User: The target is a lipoyl-binding domain-containing protein from unclassified Ignavibacteriota, possibly a single domain of it. The site lies mostly along its β-strands, and the binder is a 76-residue minibinder.

Target: MGNRSNKMKLKRNNEIIEVDAKQMNGNLIGRVNDDELKVTILSSEENIVKLLYNNEIKEAVYIEDRDKYYVQIDGKQYIFGKVEDEEDVIAGVGESEDIENIVPPMPGTIIKVNVAVGDKVNEGDAVIVVEAMKMETNLYTRITGKVTKVNAKEGDRVDSDTVLVVIEKEEVENKE

Starting binder: MRRFRFIKAIFLSFIGFDPDDDDINFFFQFTQIFIRKYNLTKKEFEEKLRKIAKHFKISEKDIDEILEKVFDEFFN

The two are predicted to dock like this:
């Protein structure tokens, strides 16, 4: 039961990915989907790892929450789920038990509205697309429920305090 | 907590998966997780997060806006 586990499973987009790796004297040697990798860890401090891969120095930023690993390296971002026997849980802010207000994470412009009042949505559905800080961002619902208010039109400029969509939790529905 | 499992996730970054997000949205999520995970003062959070932010391709203005929004949510 040490830090020498050779295998782990990760989840991405409902796909299970097996990683087999071992660490020897600061080197990670492993295999992912039949690709062999060798990485030398040059330094490690809180949330930042400097490493050598293919004769290039790279820096990775990482964080782990209860359900996921978040990794940024070489300007590219990756999110991998931890494999459990239970349902996956998206780490985030648990705000409301019965009502969710969809707000943009920062001021921006509405690009697309994916829902209308009366629609049913499931946890994880994208309800709004906003452009904020030079990026298009999907805003997802964190609950399963019914859309009770839509206060968003394509092209609207909105602040981070603007409630765009209200979703109210209904009884749990089993969808086939 | 198993550091070896976390290091294995770094391997996946090299295998050519398409990136899941861009720098701004990722850093925003990172910041929210970071604040919930550690017990630090607002000043300490800002210092650490600005150091981490230098690893992202994000303007100083965008970093300021992200930190202001998240800190307002958590610290008032």
């Amino acid at each position: 039961m040490g830090n020498r586990s050779n295998k782990m499973k990760l989840k991405r987009n409902n796909e299970i990915i097996e990683v087999d790796a071992k660490q020897m004297n600061g080197n990670l040697i492993g295999r992912v989907n039949d690709d062999e990798l060798k990485v030398t860890i040059l330094s490690s401090e809180e949330n930042i790892v400097k490493l050598l891969y293919n004769n290039e120095i790279k820096e990775a930023v990482y964080i782990e929450d209860r359900d996921k690993y978040y990794v940024q390296i070489d300007g590219k971002q990756y999110i991998f789920g931890k494999v459990e026997d239970e349902e996956d849980v998206i780490a985030g802010v648990g705000e409301s038990e019965d009502i969710e207000n969809i707000v943009p994470p920062m001021p921006g412009t509405i690009i697309k509205v994916n829902v209308a009042v009366g629609d049913k949505v499931n946890e994880g559905d994208a309800v709004i697309v906003v452009e904020a800080m030079k990026m298009e961002t999907n805003l997802y619902t964190r609950i399963t429920g019914k859309v009770t208010k839509v206060n968003a039109k394509e092209g609207d400029r909105v602040d981070s305090d603007t409630v765009l969509v209200v979703i109210e939790k209904e009884e749990v529905e089993n969808k086939e | 907590m198993r550091r070896f499992r976390f290091i294995k996730a770094i391997f996946l970054s090299f295998i050519g998966f398409d990136p899941d997000d861009d720098d701004i949205n990722f850093f925003f999520q990172f910041t929210q997780i970071f604040i919930r995970k550690y017990n630090l003062t607002k000043k300490e959070f800002e210092e650490k997060l600005r150091k981490i932010a230098k690893h992202f391709k994000i303007s100083e203005k965008d970093i300021d806006e992200i930190l202001e929004k998240v800190f307002d949510e958590f610290f008032n």

How do they meet?

Expert: The binder's first two helices lay hydrophobic side chains against the strands, while the acidic loop between them makes polar contacts. All structures and outcomes here are computed predictions, untested by experiment.

User: What do the binder substitutions S13A, D18G and N25L do?

Expert: Ser13 touches target Ile73 and Tyr78, Asp18's backbone hydrogen-bonds to target Arg12, and Asn25 has no steady partner. The result is a large predicted gain, making this the parent sequence for further designs. Ala13 meets target Val71 and Tyr78, Gly18 cedes the Arg12 bond to binder Pro19, and Leu25 reaches target Pro105 and Met106. Added hydrophobic contact may help, though no substitution is isolated.

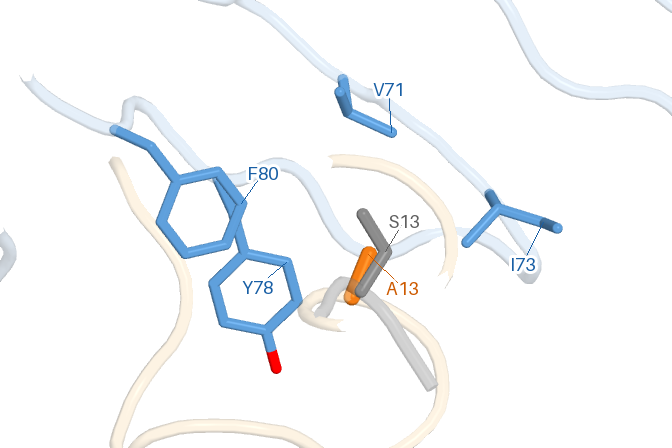
S13A near target Val71, Ile73 and Tyr78, with the old side chain gray, the new orange and target residues blue. The close-ups each come from a single predicted structure, whose polar contacts are dashed; the text counts only contacts that most of the models share.

User: What about K8A, A9F and K37A?

Expert: Lys8 lies along target Met8, Val19 and Ala21, Ala9 meets target Tyr69, and Lys37 hydrogen-bonds to the target's Glu64 backbone. This design scores below the parent sequence. The binder shifts, bringing Phe9 to target Leu28 and Leu37, while both new alanines contribute little contact. The ring may not fit where alanine sits.

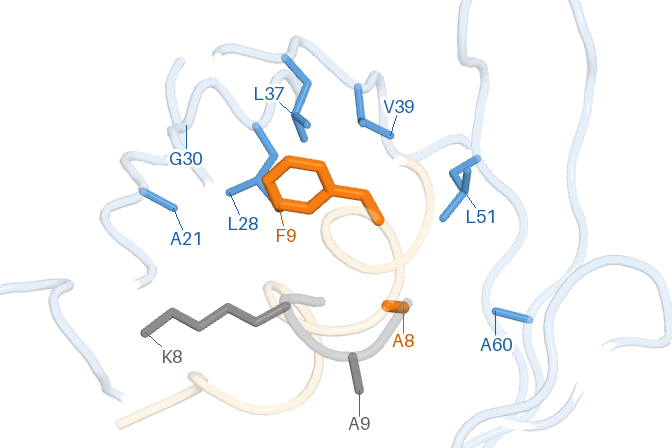
A9F and K8A near target Leu28, Leu37 and Leu51, with the old binder overlaid on the new pose.

User: And F14L, F26Y and F30M?

Expert: Phe14 sits among target Leu37, Leu51, Tyr53, Lys58 and Ile73. In helix 2, Phe26 and Phe30 cover the strands around target Val71 and Tyr62. The predicted loss is large. The binder cannot be placed reliably, so contacts offer no explanation.

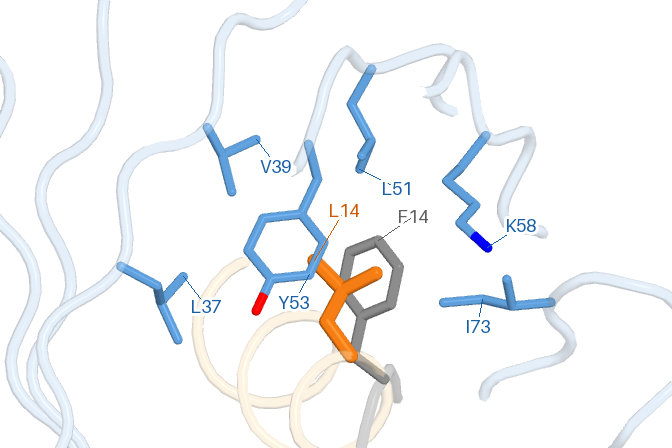
F14L with target Leu37, Leu51, Tyr53 and Ile73.

User: How does F14L fare with D23N and F28L?

Expert: Phe14 occupies that hydrophobic patch, Asp23 grazes target Gln77, and Phe28 rests on target Met106 and Pro107. The design scores far below the parent sequence. Asn23 changes little, but Leu14 loses target Leu51 and Leu28 has no steady partner, suggesting that leucine lacks the rings' reach.

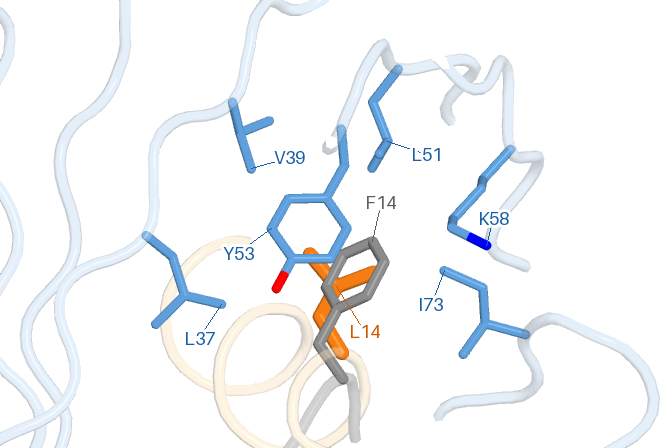
F14L beside target Leu37, Leu51, Tyr53 and Lys58.

User: What happens with F14I, D21L and D22A?

Expert: Beyond Phe14's patch, the loop's Asp21 forms a salt bridge with target Arg12 and hydrogen bonds with target Gln77 and Ile79, while Asp22 touches target Met135. A large predicted loss follows. Ile14 keeps part of the patch, Leu21 retains only a contact with Ile79, and Ala22 grazes Gln77. Leucine's side chain cannot form aspartate's polar bonds, which may be the cost.

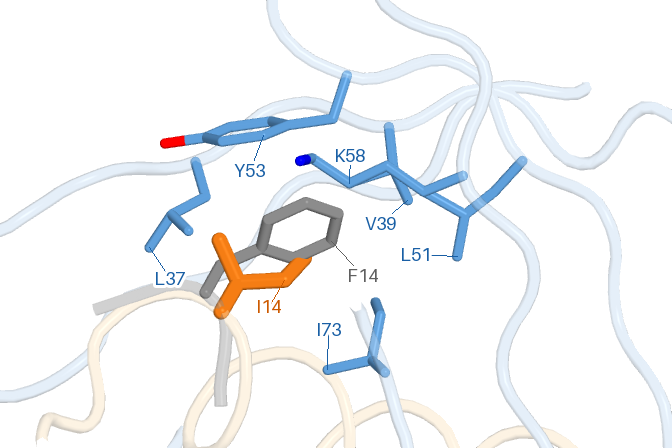
F14I among target Leu37, Tyr53 and Ile73.

User: And M1L with E65M?

Expert: Met1 brushes target Gln23, and Glu65 in helix 4 touches target Met133. The pair scores far below the parent sequence. Leu1 meets target Asn6, Met65 disengages, and the binder's loop loses bonds to target Arg12 and Gln77. The local changes hardly explain so large a drop.

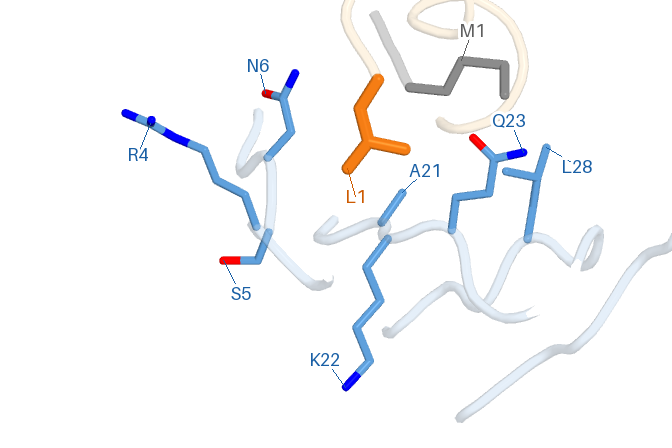
M1L near target Asn6, Gln23 and Leu28.

User: What about F56I and E65D?

Expert: Phe56 lies against target Val61 and Gln72, and Glu65 against target Met133. The predicted loss is again large. Ile56 keeps both partners, but Asp65 only skims Met133, and binder His55 loses its bond to Gln72. The smaller side chains may support this edge less well.

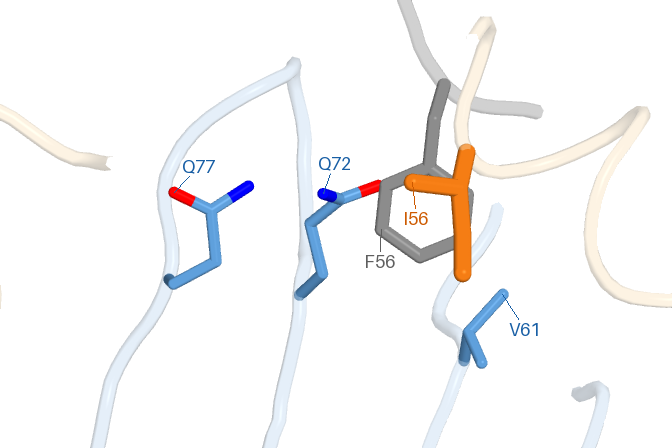
F56I with target Val61, Gln72 and Gln77.

User: How do R3V, K8Y and Q29R fare?

Expert: Arg3 has no steady partner, Lys8 hydrogen-bonds to the target's Asn6 backbone, and Gln29 to target Tyr70. Together the substitutions bring a predicted loss. Val3 gains target Val49 and Tyr62, and Tyr8 preserves lysine's contacts, but Arg29 drops the Tyr70 bond, a possible cause.

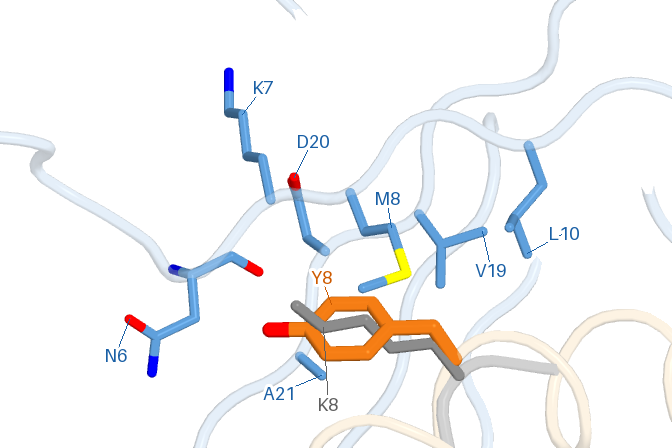
K8Y beside target Asn6, Met8, Val19 and Ala21.

User: And D20V, D21E and H55N?

Expert: Both aspartates hydrogen-bond to target Gln77, Asp21 pairs with target Arg12, and His55 touches target Ile48, Glu59 and Val61. This design scores below the parent sequence. Asn55 keeps histidine's hydrogen bonds, but Val20 makes only glancing contact and Glu21 nothing steady. Since glutamate retains the charge, side-chain length probably matters here.

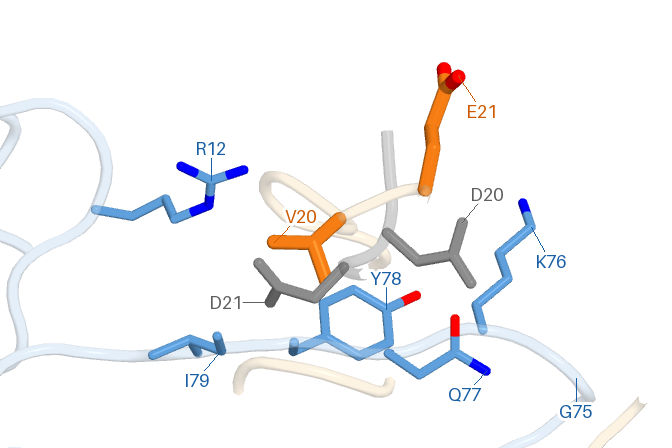
D20V and D21E near target Arg12, Gln77, Tyr78 and Ile79.

User: What do F14D, D21A and D23L do?

Expert: Phe14 fills its patch, Asp21 links target Arg12, Gln77 and Ile79, and Asp23 brushes Gln77. The outcome is a large predicted loss. Asp14 retains only target Tyr53, Ala21 only a backbone bond to Gln77, and Leu23 leans on Gln77. A charge in a hydrophobic patch is probably costly, as may be trimming Asp21.

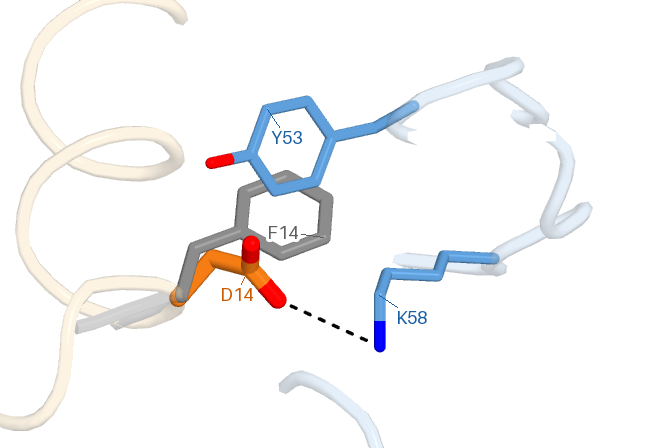
F14D with target Tyr53 and Lys58, the old binder overlaid on the new pose.

User: What about D21Y and F56Y?

Expert: Asp21 holds that same polar network, and Phe56 contacts target Val61 and Gln72. This pair scores far below the parent sequence. No dependable binding arrangement emerges, leaving the cause open, though tyrosine cannot replace a salt bridge.

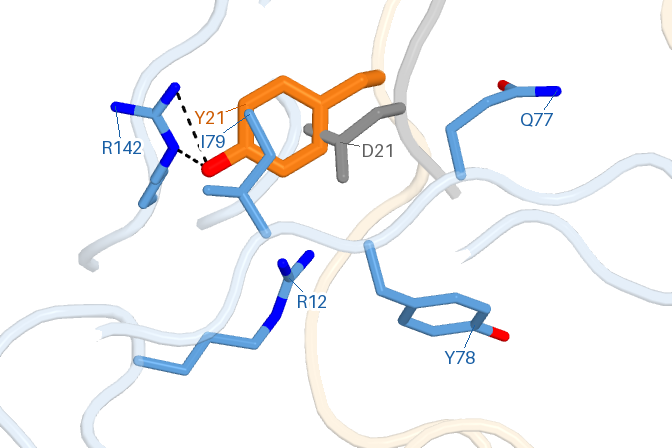
D21Y with target Arg12, Gln77 and Ile79.

User: And L12Q, F14W and F56Y?

Expert: Leu12 nestles among target Leu10, Ile17, Val19, Val32 and Phe80, with Phe14 by target Tyr53 and Phe56 by target Val61. There is a large predicted loss, and the binder's placement is uncertain. Burying a polar glutamine or enlarging either ring could be responsible.

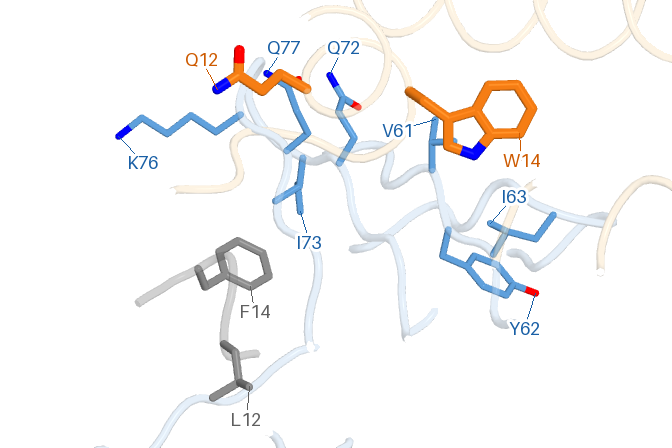
L12Q and F14W, with the variant overlaid on the earlier pose and target Val61, Tyr62, Gln72 and Ile73 drawn.

User: How does K8Y fare with F14I?

Expert: Lys8 runs along target Met8, Val19 and Ala21, and Phe14 fills the patch around target Tyr53. This design scores above the parent sequence and replaces it. Tyr8 spreads across target Asn6, Lys7, Met8, Val19 and Ala21, while Ile14 keeps target Leu37, Tyr53 and Ile73. A flat ring may suit that strand surface, but the credit cannot be divided. Both substitutions also appear in losing designs, where their companions may be to blame.

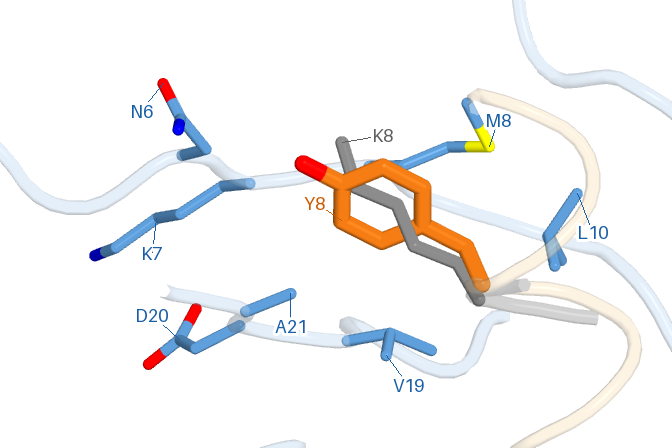
K8Y with target Asn6, Lys7, Met8, Val19 and Ala21.

User: What happens with G16V and D22V?

Expert: Gly16 lightly contacts target Tyr78, and Asp22 target Gln77 and Met135. The design scores far below the new parent sequence. Val16 meets target Arg12 and Tyr78, and Val22 meets Met135, yet binder Ile10, Leu12 and Phe17 lose contacts. Branched valines may distort the loop.

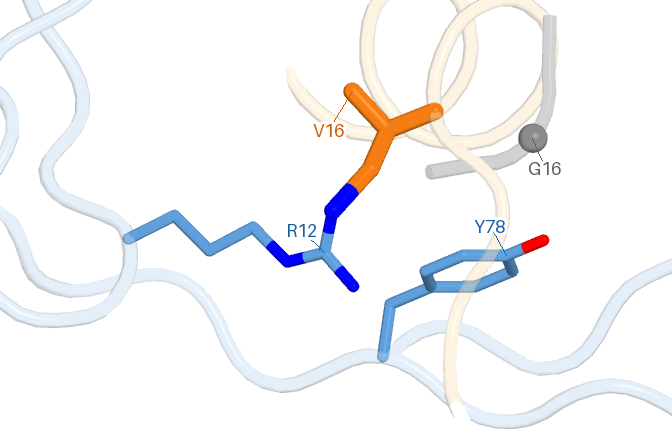
G16V beside target Arg12 and Tyr78.

User: And I24T with I66T?

Expert: Both isoleucines touch target Met133, and Ile24 also reaches target Met135. A predicted loss results. Neither threonine holds a contact, and binder Leu25 and Phe28 leave target Met106. Threonine is probably too small and polar for this methionine-rich surface.

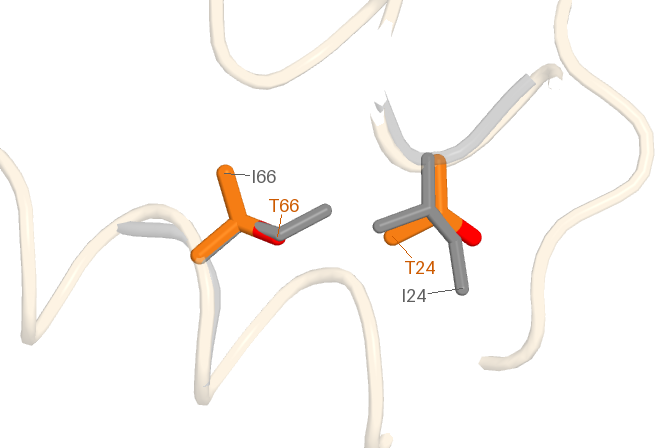
I24T and I66T, with the old binder overlaid on the new pose and no target residue close enough to draw.

User: What about L25K and Q32L?

Expert: Leu25 rests on target Pro105 and Met106, while Gln32 skims target Pro105 and Ser160. The pair brings a large predicted loss. Neither new side chain finds a steady partner, and lysine's charge likely suits that nonpolar loop poorly.

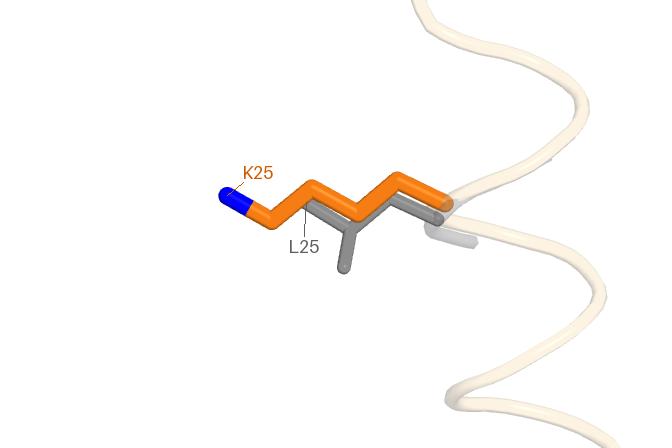
L25K, with the old binder overlaid on the new pose and no target residue near enough to show.

User: Which design is best overall?

Expert: The one carrying K8Y, S13A, F14I, D18G and N25L, which scores far above the start and has a confidently predicted interface.

Its sequence: MRRFRFIYAIFLAIIGFGPDDDDILFFFQFTQIFIRKYNLTKKEFEEKLRKIAKHFKISEKDIDEILEKVFDEFFN

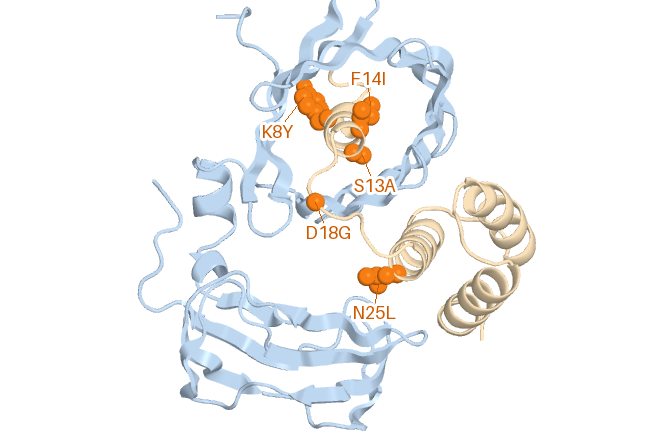
The final complex, with the target pale blue, the binder pale orange and side chains changed from the start as orange spheres.

User: What does this target want from a binder?

Expert: The predictions favor two hydrophobic helical faces joined by a polar loop, although grouped substitutions leave individual roles inferred. In binder helix 1, that means tyrosine at 8, alanine at 9 and 13, and nonpolar Phe11, Leu12 and Ile14 against the strands. In helix 2, Phe26 and Phe30 cover the strands, Gln29 bonds to target Tyr70, and Ile24, Leu25 and Phe28 meet the target's methionines and prolines. The binder's loop does best with Gly16 and short, acidic Asp20 and Asp21, which together engage target Arg12 and Gln77.

The predictions also favor keeping binder Phe56, Glu65 and Ile66. Designs fare worse when they add bulk at 9, replace Asp21 even with glutamate, or put polar side chains at 12, 14, 24 or 25.